The target was a DUF493 domain-containing protein from Calditrichota bacterium, possibly one domain of a longer chain. Its sequence was: MNKKIEDAKIEYPCTWDYKVIGSNYKNVENAIKSILSEKKYTSKKSNMSSKGTYVSVSVSLVVENEDIRNKIFNDLKQHENIKMVL

The binder was a nanobody of 124 residues, numbered sequentially along the chain rather than by an antibody scheme. The starting design was: QVQLVESVGGLVQPGDSLRLSCAASGPTSSIRITAWFRQVPGKEREFVSHIFREGFTDYADSVEGRFTISRDSAKRTVYLQMNTLAPEDTAAYYCAASLRNYGRWTSPDFYDSWGQGTLVTVSS

A model of the two together, with the target as the first chain:
């Protein structure tokens, strides 16, 4: 009954999604481009169902292993122009 | 365990609108993402739309601009408003929920709970 153990069953390489939230589309997209510059990824602007004070970009790419997946998450989360990564 | 129940679908004409609802019960505060999928017989379930607990939404390209996902948290219900329906929208529609907000959200395998499905038929 371990939630973390279930996540460890992920087979790599695999496609992974990140939802990247900030105050401004251009700044969020530039941050994504900077962090993922050499990698193949797709991105799409997404919306807020209510109270749209933030903007959101959905990012999808193939990640080779858990370390790369986590590094991307942390790099995005720590970027000054990114409020939240989901 | 989270349980999901979709509203009754229907038979409609091209250009019509239809609103589906997905009522959730059980530990609904644990839901991170609610999504709609659809399935044409003989094909895999395809992503239609999702809504995150934080309110962020997204749509498959084929439905964007025509479909709107929304949530009434007080009623524990997620809706799919389907406008400008076309014959290619004919499918069984499924509500799904995940307790995770990380992974591949457009994959059916990401979702832990599923409704029974409801048929929407758009006449040709």
């Amino acid at each position: 009954m371990n939630k973390k153990i279930e996540d460890a069953k992920i087979e790599y390489p695999c496609t992974w999604d990140y939802k990247v939230i900030g105050s401004n589309y251009k700044n969020v997209e530039n941050a994504i481009k900077s962090i993922l510059s050499e990698k193949k990824y797709t991105s799409k602007k997404s919306n807020m169902s209510s109270k749209g004070t933030y903007v959101s970009v959905s990012v999808s790419l193939v990640v080779e292993n858990e370390d790369i997946r986590n590094k991307i998450f942390n790099d995005l989360k720590q970027h000054e122009n990114i409020k939240m990564v989901l | 365990q989270v349980q999901l129940v979709e509203s009754v679908g229907g038979l409609v004409q091209p250009g019509d609108s239809l609103r589906l609802s997905c009522a959730a019960s059980g530990p609904t505060s644990s839901i991170r993402i609610t999504a709609w999928f659809r399935q044409v017989p003989g094909k895999e379930r395809e992503f239609v739309s999702h809504i995150f607990r934080e309110g962020f939404t997204d749509y498959a390209d084929s439905v964007e601009g025509r479909f709107t996902i929304s949530r009434d948290s007080a009623k524990r219900t997620v809706y799919l408003q389907m406008n400008t329906l076309a014959p290619e929208d004919t499918a069984a529609y499924y509500c799904a929920a995940s307790l995770r907000n990380y992974g591949r959200w457009t994959s059916p395998d990401f979702y832990d709970s599923w409704g029974q499905g409801t048929l929407v038929t758009v006449s040709s």

None of the structures or effects described here has been tested at the bench; all of them are predictions from computational models.

In the starting model, the nanobody sat on the target mainly through its second and third binding loops, CDR2 and CDR3. In CDR2, the binder's Phe56 lay among the target's Lys19, Ile21, Met48, Ser56 and Leu86, while Phe52 and Glu54 also touched Leu86. Backbone hydrogen bonds tied the binder's Gly55 and Thr57 to the target's Ser49 and Asn47, which lie in a loop. The binder's acidic Asp58, Asp61 and Glu64 all formed salt bridges with the target's Lys44. In CDR3, Gly103 paired backbone to backbone with the target's Asp17, on a strand, and Arg104 formed a salt bridge with the same residue. Trp105 covered the target's Asp17, Tyr18 and Lys19, and Tyr102 rested against Trp16. This design was the first parent.

The first mutant carried E54P in CDR2, and the edit was predicted to be deleterious. In the parent, the binder's Glu54 lay against the target's Leu86. Pro54 made no lasting contact with the target, and in CDR3 the binder's Arg104 lost both its salt bridge with Asp17 and its hydrogen bond to Ser60. Proline's smaller side chain probably left Leu86 less covered, though the changes at Arg104 may have mattered as much. The parent was kept.

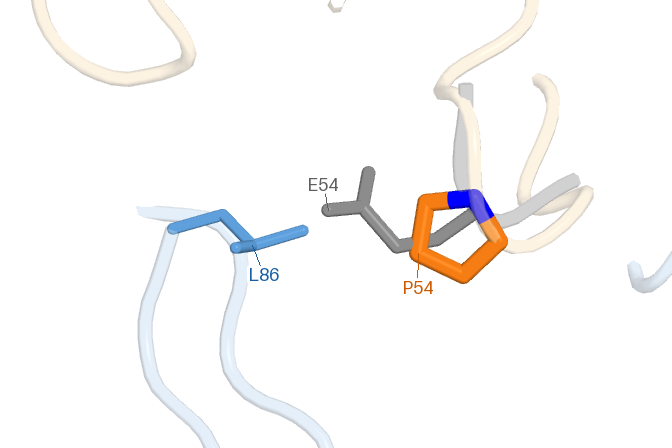
Close-up of E54P, with the old side chain in gray, the new one in orange and the target's Leu86 in blue. Throughout, dashed lines are the polar contacts of just the one model drawn; the discussion ignores those that don't recur across predictions.

The F56Y mutant, also in CDR2, was predicted to be neutral. The binder's Phe56 was surrounded by the target's Lys19, Ile21, Met48, Ser56 and Leu86, and Tyr56 met the same five residues. Both side chains are large and aromatic, so the extra hydroxyl of tyrosine seems to have been tolerated without adding anything of value. With no gain in predicted binding, the parent stayed as it was.

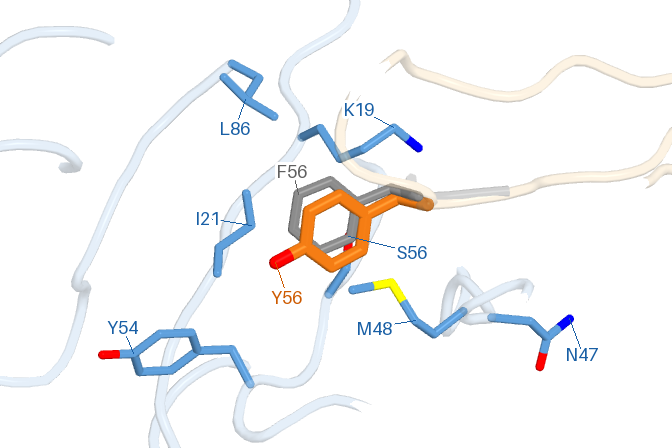
Close-up of F56Y beside the target's Lys19, Ile21, Met48, Ser56 and Leu86.

G103R placed a long, charged side chain in CDR3, and predicted binding was strongly reduced. The parent's Gly103 had paired backbone to backbone with the target's Asp17. That pairing was gone from the mutant model, and the position of Arg103 itself could not be assigned with confidence. A likely reason is size: glycine has no side chain, and arginine's may not have fitted where the two backbones ran close together. The parent was unchanged.

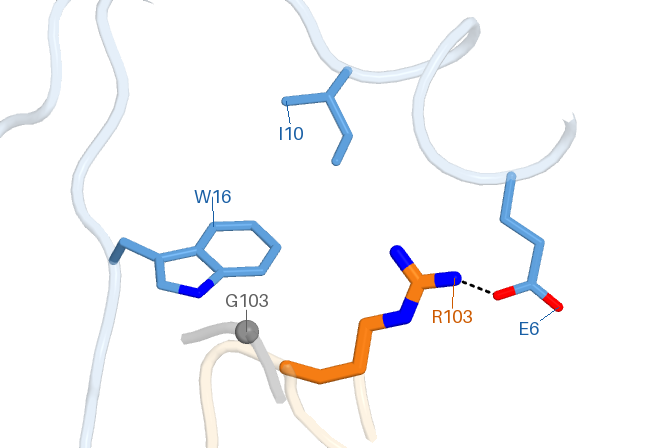
Close-up of G103R, with the target's Glu6, Ile10 and Trp16 drawn.

The G55A mutant is expected to hurt binding. In the parent, the binder's Gly55 in CDR2 was joined to the target's Ser49 by backbone hydrogen bonds. Ala55 lost them, keeping only marginal contact with Met48 and Ser49. Even one added methyl group may have been too much bulk for so close an approach to this loop of the target. Gly55 therefore remained in the parent.

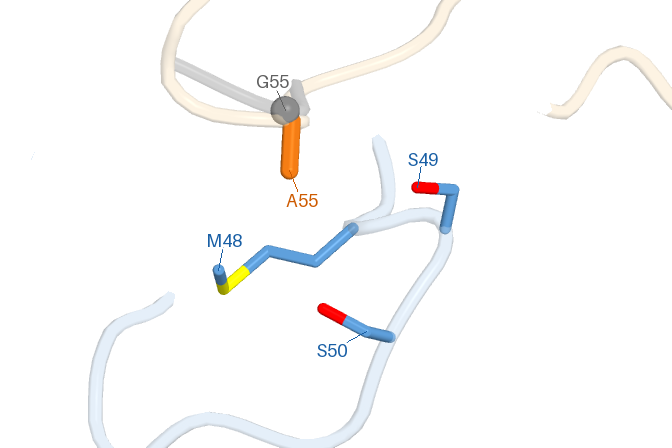
Close-up of G55A near the target's Met48, Ser49 and Ser50.

N101T, in CDR3, was predicted to be beneficial. The binder's Asn101 had made only glancing contact with the target's Leu86, whereas Thr101 settled against it. The salt bridge between the binder's Asp58 and the target's Lys44 disappeared from the model, yet the overall prediction still improved. Threonine's methyl group probably suited the greasy leucine better than asparagine's polar amide did. The mutant became the new parent, with Thr101 carried forward.

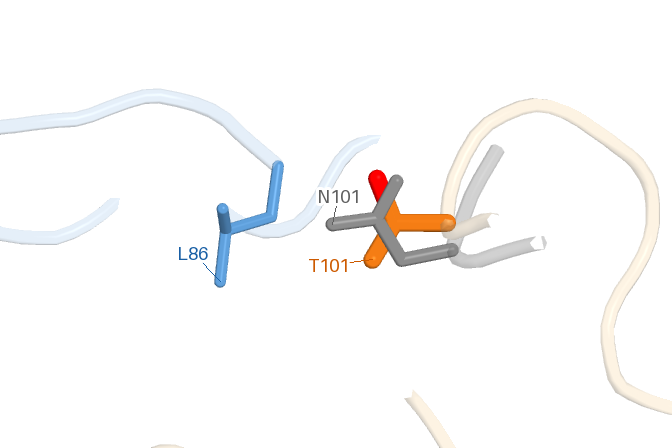
Close-up of N101T beside the target's Leu86.

G103S returned to the CDR3 glycine, now in the Thr101 parent, and was predicted to be strongly deleterious. Gly103 again lost its backbone pairing with the target's Asp17. Ser103 touched Trp16 instead, and the binder's Arg104 lost its salt bridge with Asp17 and its hydrogen bond to Ser60. Serine is small, so if bulk was the problem, very little was needed to cause it. The losses at Arg104 may also have contributed. The parent was retained.

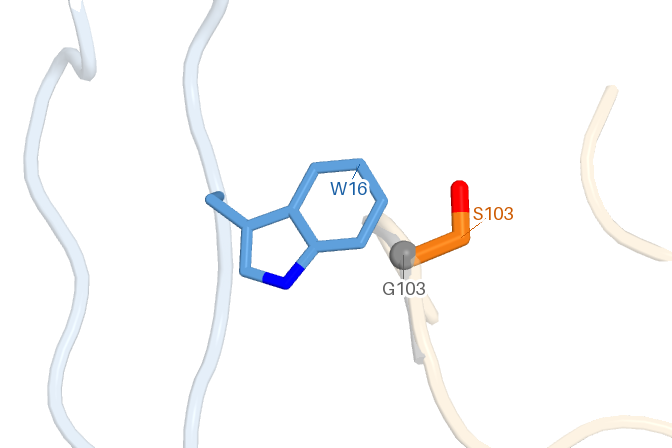
Close-up of G103S, with the target's Trp16 drawn.

With G103F, predicted binding was again greatly reduced. Phe103 did find hydrophobic company, lying against the target's Ile10 and Trp16, but the backbone pairing with Asp17 was lost once more. The new aromatic contacts evidently did not make up for it in the prediction. Arginine, serine and phenylalanine differ widely in size and polarity, so the shared loss of that pairing is the simplest explanation for all three results. Gly103 stayed in the parent.

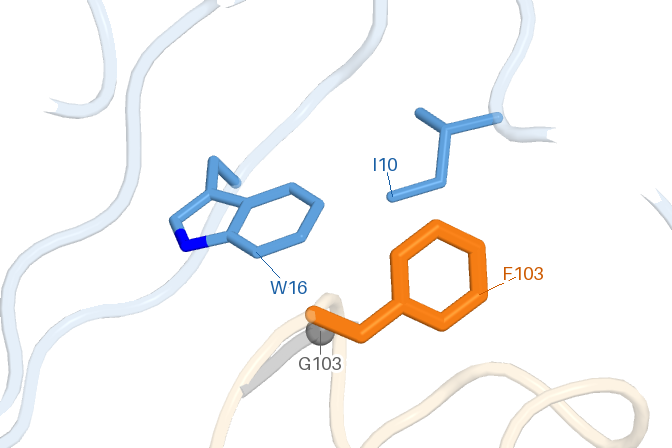
Close-up of G103F near the target's Ile10 and Trp16.

The Y102F mutant left predicted binding essentially unchanged. In the parent, the binder's Tyr102, in CDR3, lay against the target's Trp16. Phe102 made lighter contact there, and a backbone hydrogen bond from the binder's Gly55 to Ser49 was also missing. Tyr102 had no hydroxyl hydrogen bond to the target in this parent, which may be why removing that group cost so little. The parent kept its tyrosine.

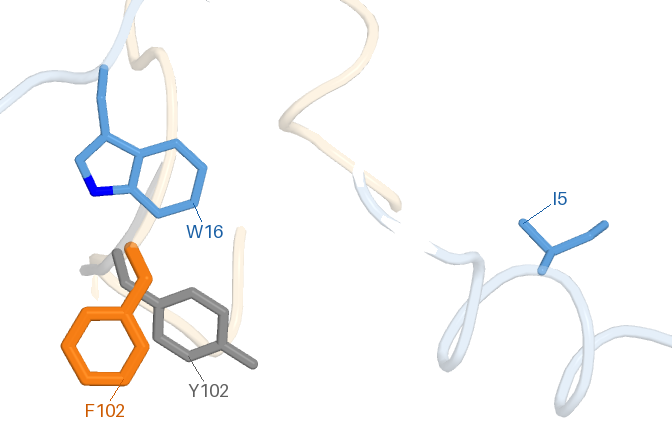
Close-up of Y102F, showing the target's Ile5 and Trp16.

F56V was predicted to be strongly deleterious. Val56 still reached the target's Lys19, Met48 and Ser56, but it lost the parent phenylalanine's contacts with Ile21 and Leu86. Elsewhere, the binder's His50 gained a hydrogen bond to Lys19, and Asp58 gained a salt bridge with Lys44. Those polar gains did not rescue the prediction. Valine is hydrophobic but much smaller than phenylalanine, so it probably filled this patch poorly. Phe56 remained in place.

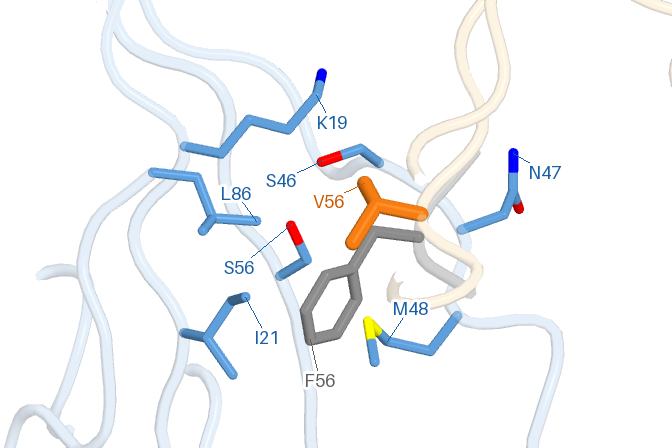
Close-up of F56V among target residues including Lys19, Ile21, Met48, Ser56 and Leu86.

The T101R mutant is expected to hurt binding badly. The parent's Thr101 lay against the target's Leu86, while Arg101 made only weak contact with Leu86 and with Glu6, on a helix. The binder's Tyr102 moved onto Leu86, but this did not offset the damage. Arginine's charge was a poor match for leucine, and despite the nearby acidic Glu6 the model showed no salt bridge. The parent kept Thr101.

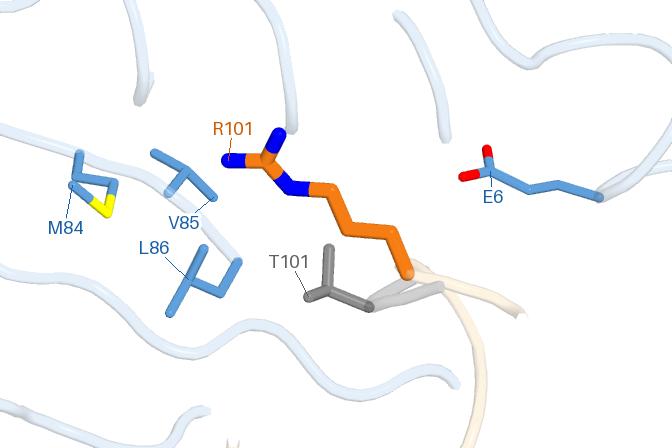
Close-up of T101R, with target residues including Glu6 and Leu86 drawn.

T57I, in CDR2, is expected to help. The parent's Thr57 was paired backbone to backbone with the target's Asn47. Ile57 preserved that pairing and also laid its side chain against Asn47 and Ser49. The binder's His50 gained a hydrogen bond to Lys19, while Asp58 lost its contact with Ser46. Isoleucine's larger hydrophobic side chain probably covered more of the target's loop without disturbing the backbone. The mutant became the parent, now carrying Thr101 and Ile57.

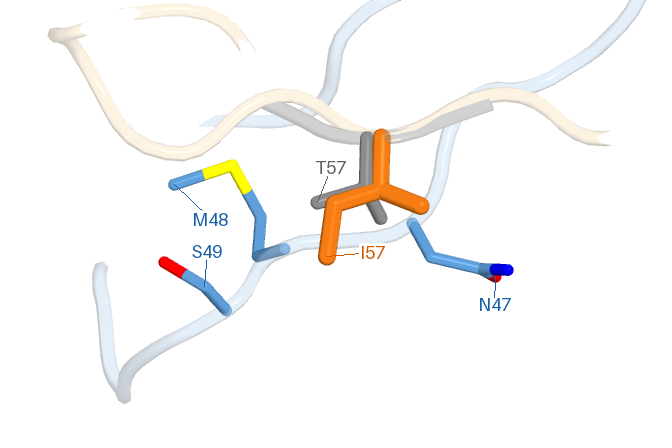
Close-up of T57I beside the target's Asn47, Met48 and Ser49.

F52Y was predicted to be strongly deleterious. The binder's position 52, in CDR2, looked unaltered: phenylalanine and tyrosine both lay against the target's Lys19 and Leu86. The differences were elsewhere. His50 lost its hydrogen bond to Lys19, Gly103 its backbone pairing with Asp17, and Arg104 its hydrogen bond to Ser60. Tyr102 gained contacts with Trp16 and Tyr18 and a hydrogen bond to Arg69. The lost bonds may account for the result, but the contacts do not show why one added hydroxyl would cause them. The parent was left alone.

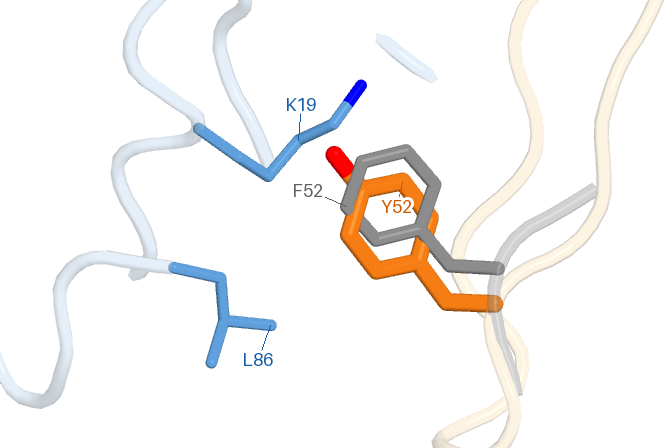
Close-up of F52Y near the target's Lys19 and Leu86.

For the W105F mutant, predicted binding was severely reduced. The parent's Trp105, in CDR3, had a backbone hydrogen bond to the target's Asp17 and covered Asp17, Tyr18 and Lys19. Phe105 kept every one of these contacts, and the binder's Tyr102 and Arg104 even gained some, against Trp16 and Asp17. The contact list therefore does not explain the size of the drop. Phenylalanine's smaller aromatic surface is a plausible cause, since it would cover the same neighbors less fully. Trp105 was retained.

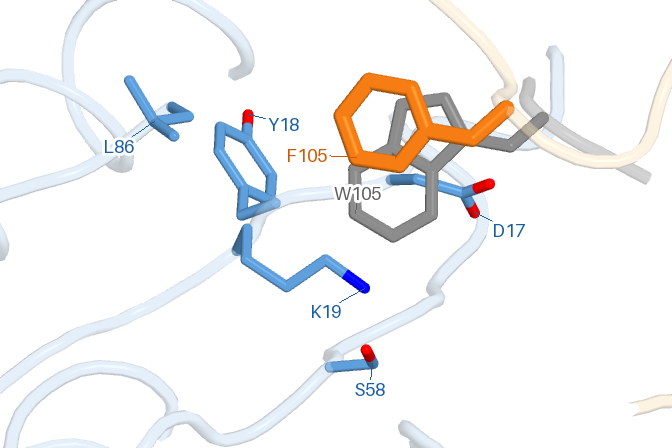
Close-up of W105F, with target residues including Asp17, Tyr18 and Lys19 drawn.

T106Y, at the neighboring CDR3 position, was predicted to be beneficial. Thr106 had only grazed the target's Asp17, whereas Tyr106 lay against it and formed a backbone hydrogen bond to it. Nearby, the binder's Tyr102 gained contacts with Trp16 and Arg69, including a hydrogen bond to Arg69. Arg104 lost its salt bridge with Asp17 and its hydrogen bond to Ser60. Tyrosine's larger surface probably helped, and its new contacts seem to have outweighed the losses. The edit was carried forward, giving a parent with Thr101, Ile57 and Tyr106.

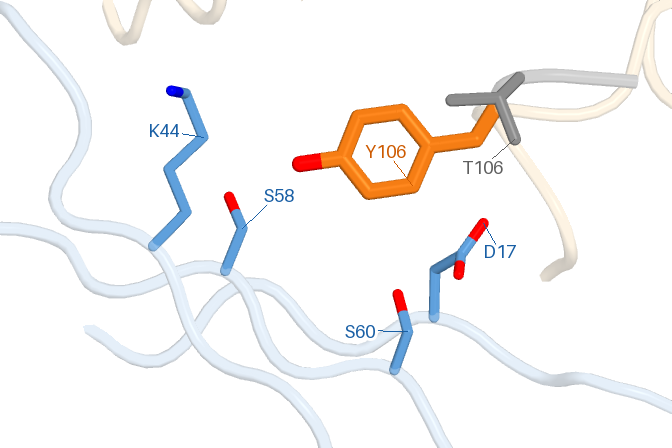
Close-up of T106Y, showing the target's Asp17, Lys44, Ser58 and Ser60.

W105Q was predicted to be strongly deleterious in this parent. Trp105 had covered the target's Asp17, Tyr18, Lys19 and Ser58. Gln105 kept the backbone hydrogen bond to Asp17 and its contact with that residue, and its side chain hydrogen-bonded to the backbone of Leu86, but the other three contacts were gone. The binder's Arg104 lost a hydrogen bond to the backbone of Thr15, and Tyr106 exchanged its backbone hydrogen bond to Asp17 for a bond to Lys19. Glutamine lacks tryptophan's broad aromatic surface, and one new polar bond apparently did not replace it. The parent was unchanged.

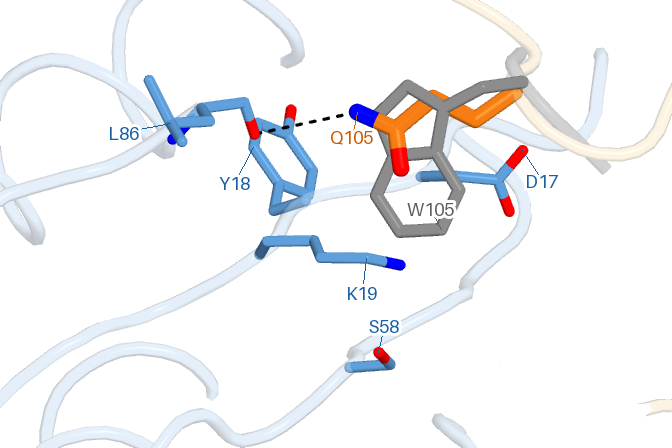
Close-up of W105Q near target residues including Asp17, Tyr18, Lys19 and Ser58.

F56Y was then modeled in the Tyr106 parent, and predicted binding was once more unchanged. As before, phenylalanine and tyrosine both touched the target's Lys19, Ile21, Met48, Ser56 and Leu86. The edits made since the first comparison had not altered the outcome, which again suggests that a large aromatic ring mattered here and the hydroxyl did not. Phe56 stayed.

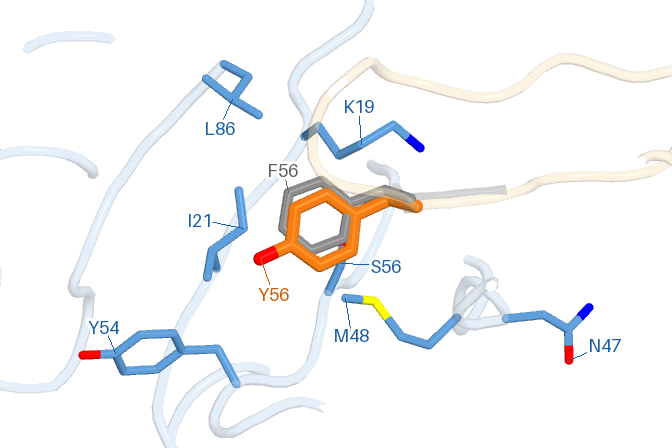
Close-up of F56Y in the later parent, with target residues including Lys19, Ile21, Met48 and Leu86.

The Y59A mutant, at the end of CDR2, was predicted to be deleterious. The parent's Tyr59 made only slight contact with the target's Lys44 and Asn47. Ala59 gained a backbone hydrogen bond to Lys44, and the binder's Asp58 moved against the same lysine, but Phe56 lost its contact with Lys19. The direct contacts at position 59 do not explain the loss. Removing a large aromatic side chain may have unsettled its neighbors, Phe56 among them. The parent was kept.

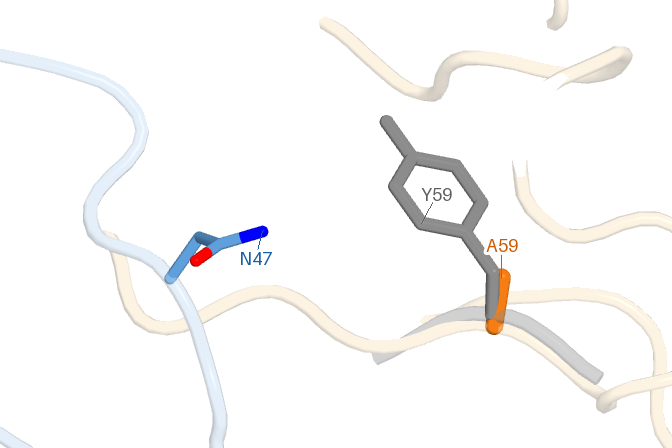
Close-up of Y59A, with the target's Asn47 drawn.

The best design overall was therefore the parent carrying N101T + T57I + T106Y, predicted to be far better than the starting design. Its sequence was: QVQLVESVGGLVQPGDSLRLSCAASGPTSSIRITAWFRQVPGKEREFVSHIFREGFIDYADSVEGRFTISRDSAKRTVYLQMNTLAPEDTAAYYCAASLRTYGRWYSPDFYDSWGQGTLVTVSS

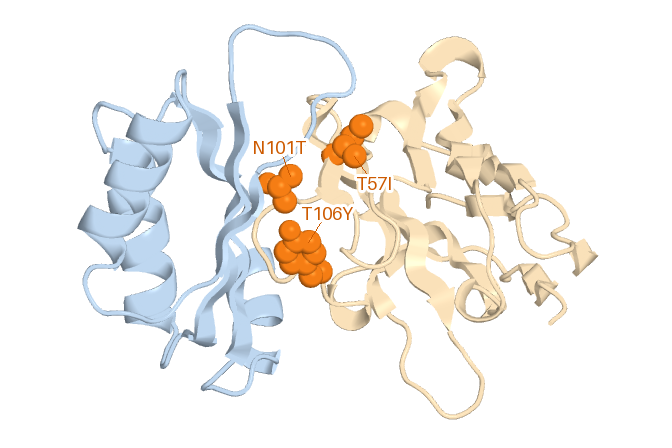
The whole final complex, with the target in pale blue, the binder in pale orange and the side chains that differ from the start shown as orange spheres.

The model placed this interface with confidence, although whether the nanobody really binds is unknown. What the predictions favored was a hydrophobic, aromatic core bordered by close backbone pairing. Around the target's Lys19, Ile21, Met48 and Leu86, binder position 56 needed a large aromatic side chain: phenylalanine and tyrosine were equivalent, and valine was much too small. Position 52 favored phenylalanine over tyrosine, for reasons the contacts left unclear. Position 105, over Asp17, Tyr18 and Lys19, favored tryptophan, with both phenylalanine and glutamine far behind.

The glycines mattered for what they lacked. Every side chain tried at position 103 removed the backbone pairing with Asp17 and was strongly unfavorable, and alanine at position 55 cost the bonds to Ser49. Beside Leu86, position 101 favored small, partly hydrophobic threonine over asparagine and especially over arginine, while glutamate at position 54 was better than proline. Isoleucine at position 57 and tyrosine at position 106 each added cover while leaving room for backbone bonds.

Position 102 accepted phenylalanine in an earlier parent, but in the final model Tyr102 hydrogen-bonded to Arg69 and Asn70, so that tolerance may no longer hold. Tyr59 was worth keeping despite its slight contacts. The acidic Asp58, Asp61 and Glu64 suited the target's lysines by charge, though none of them was varied. Overall, the predictions advised against adding bulk at the two glycines, trimming the large aromatics, or setting a positive charge against Leu86.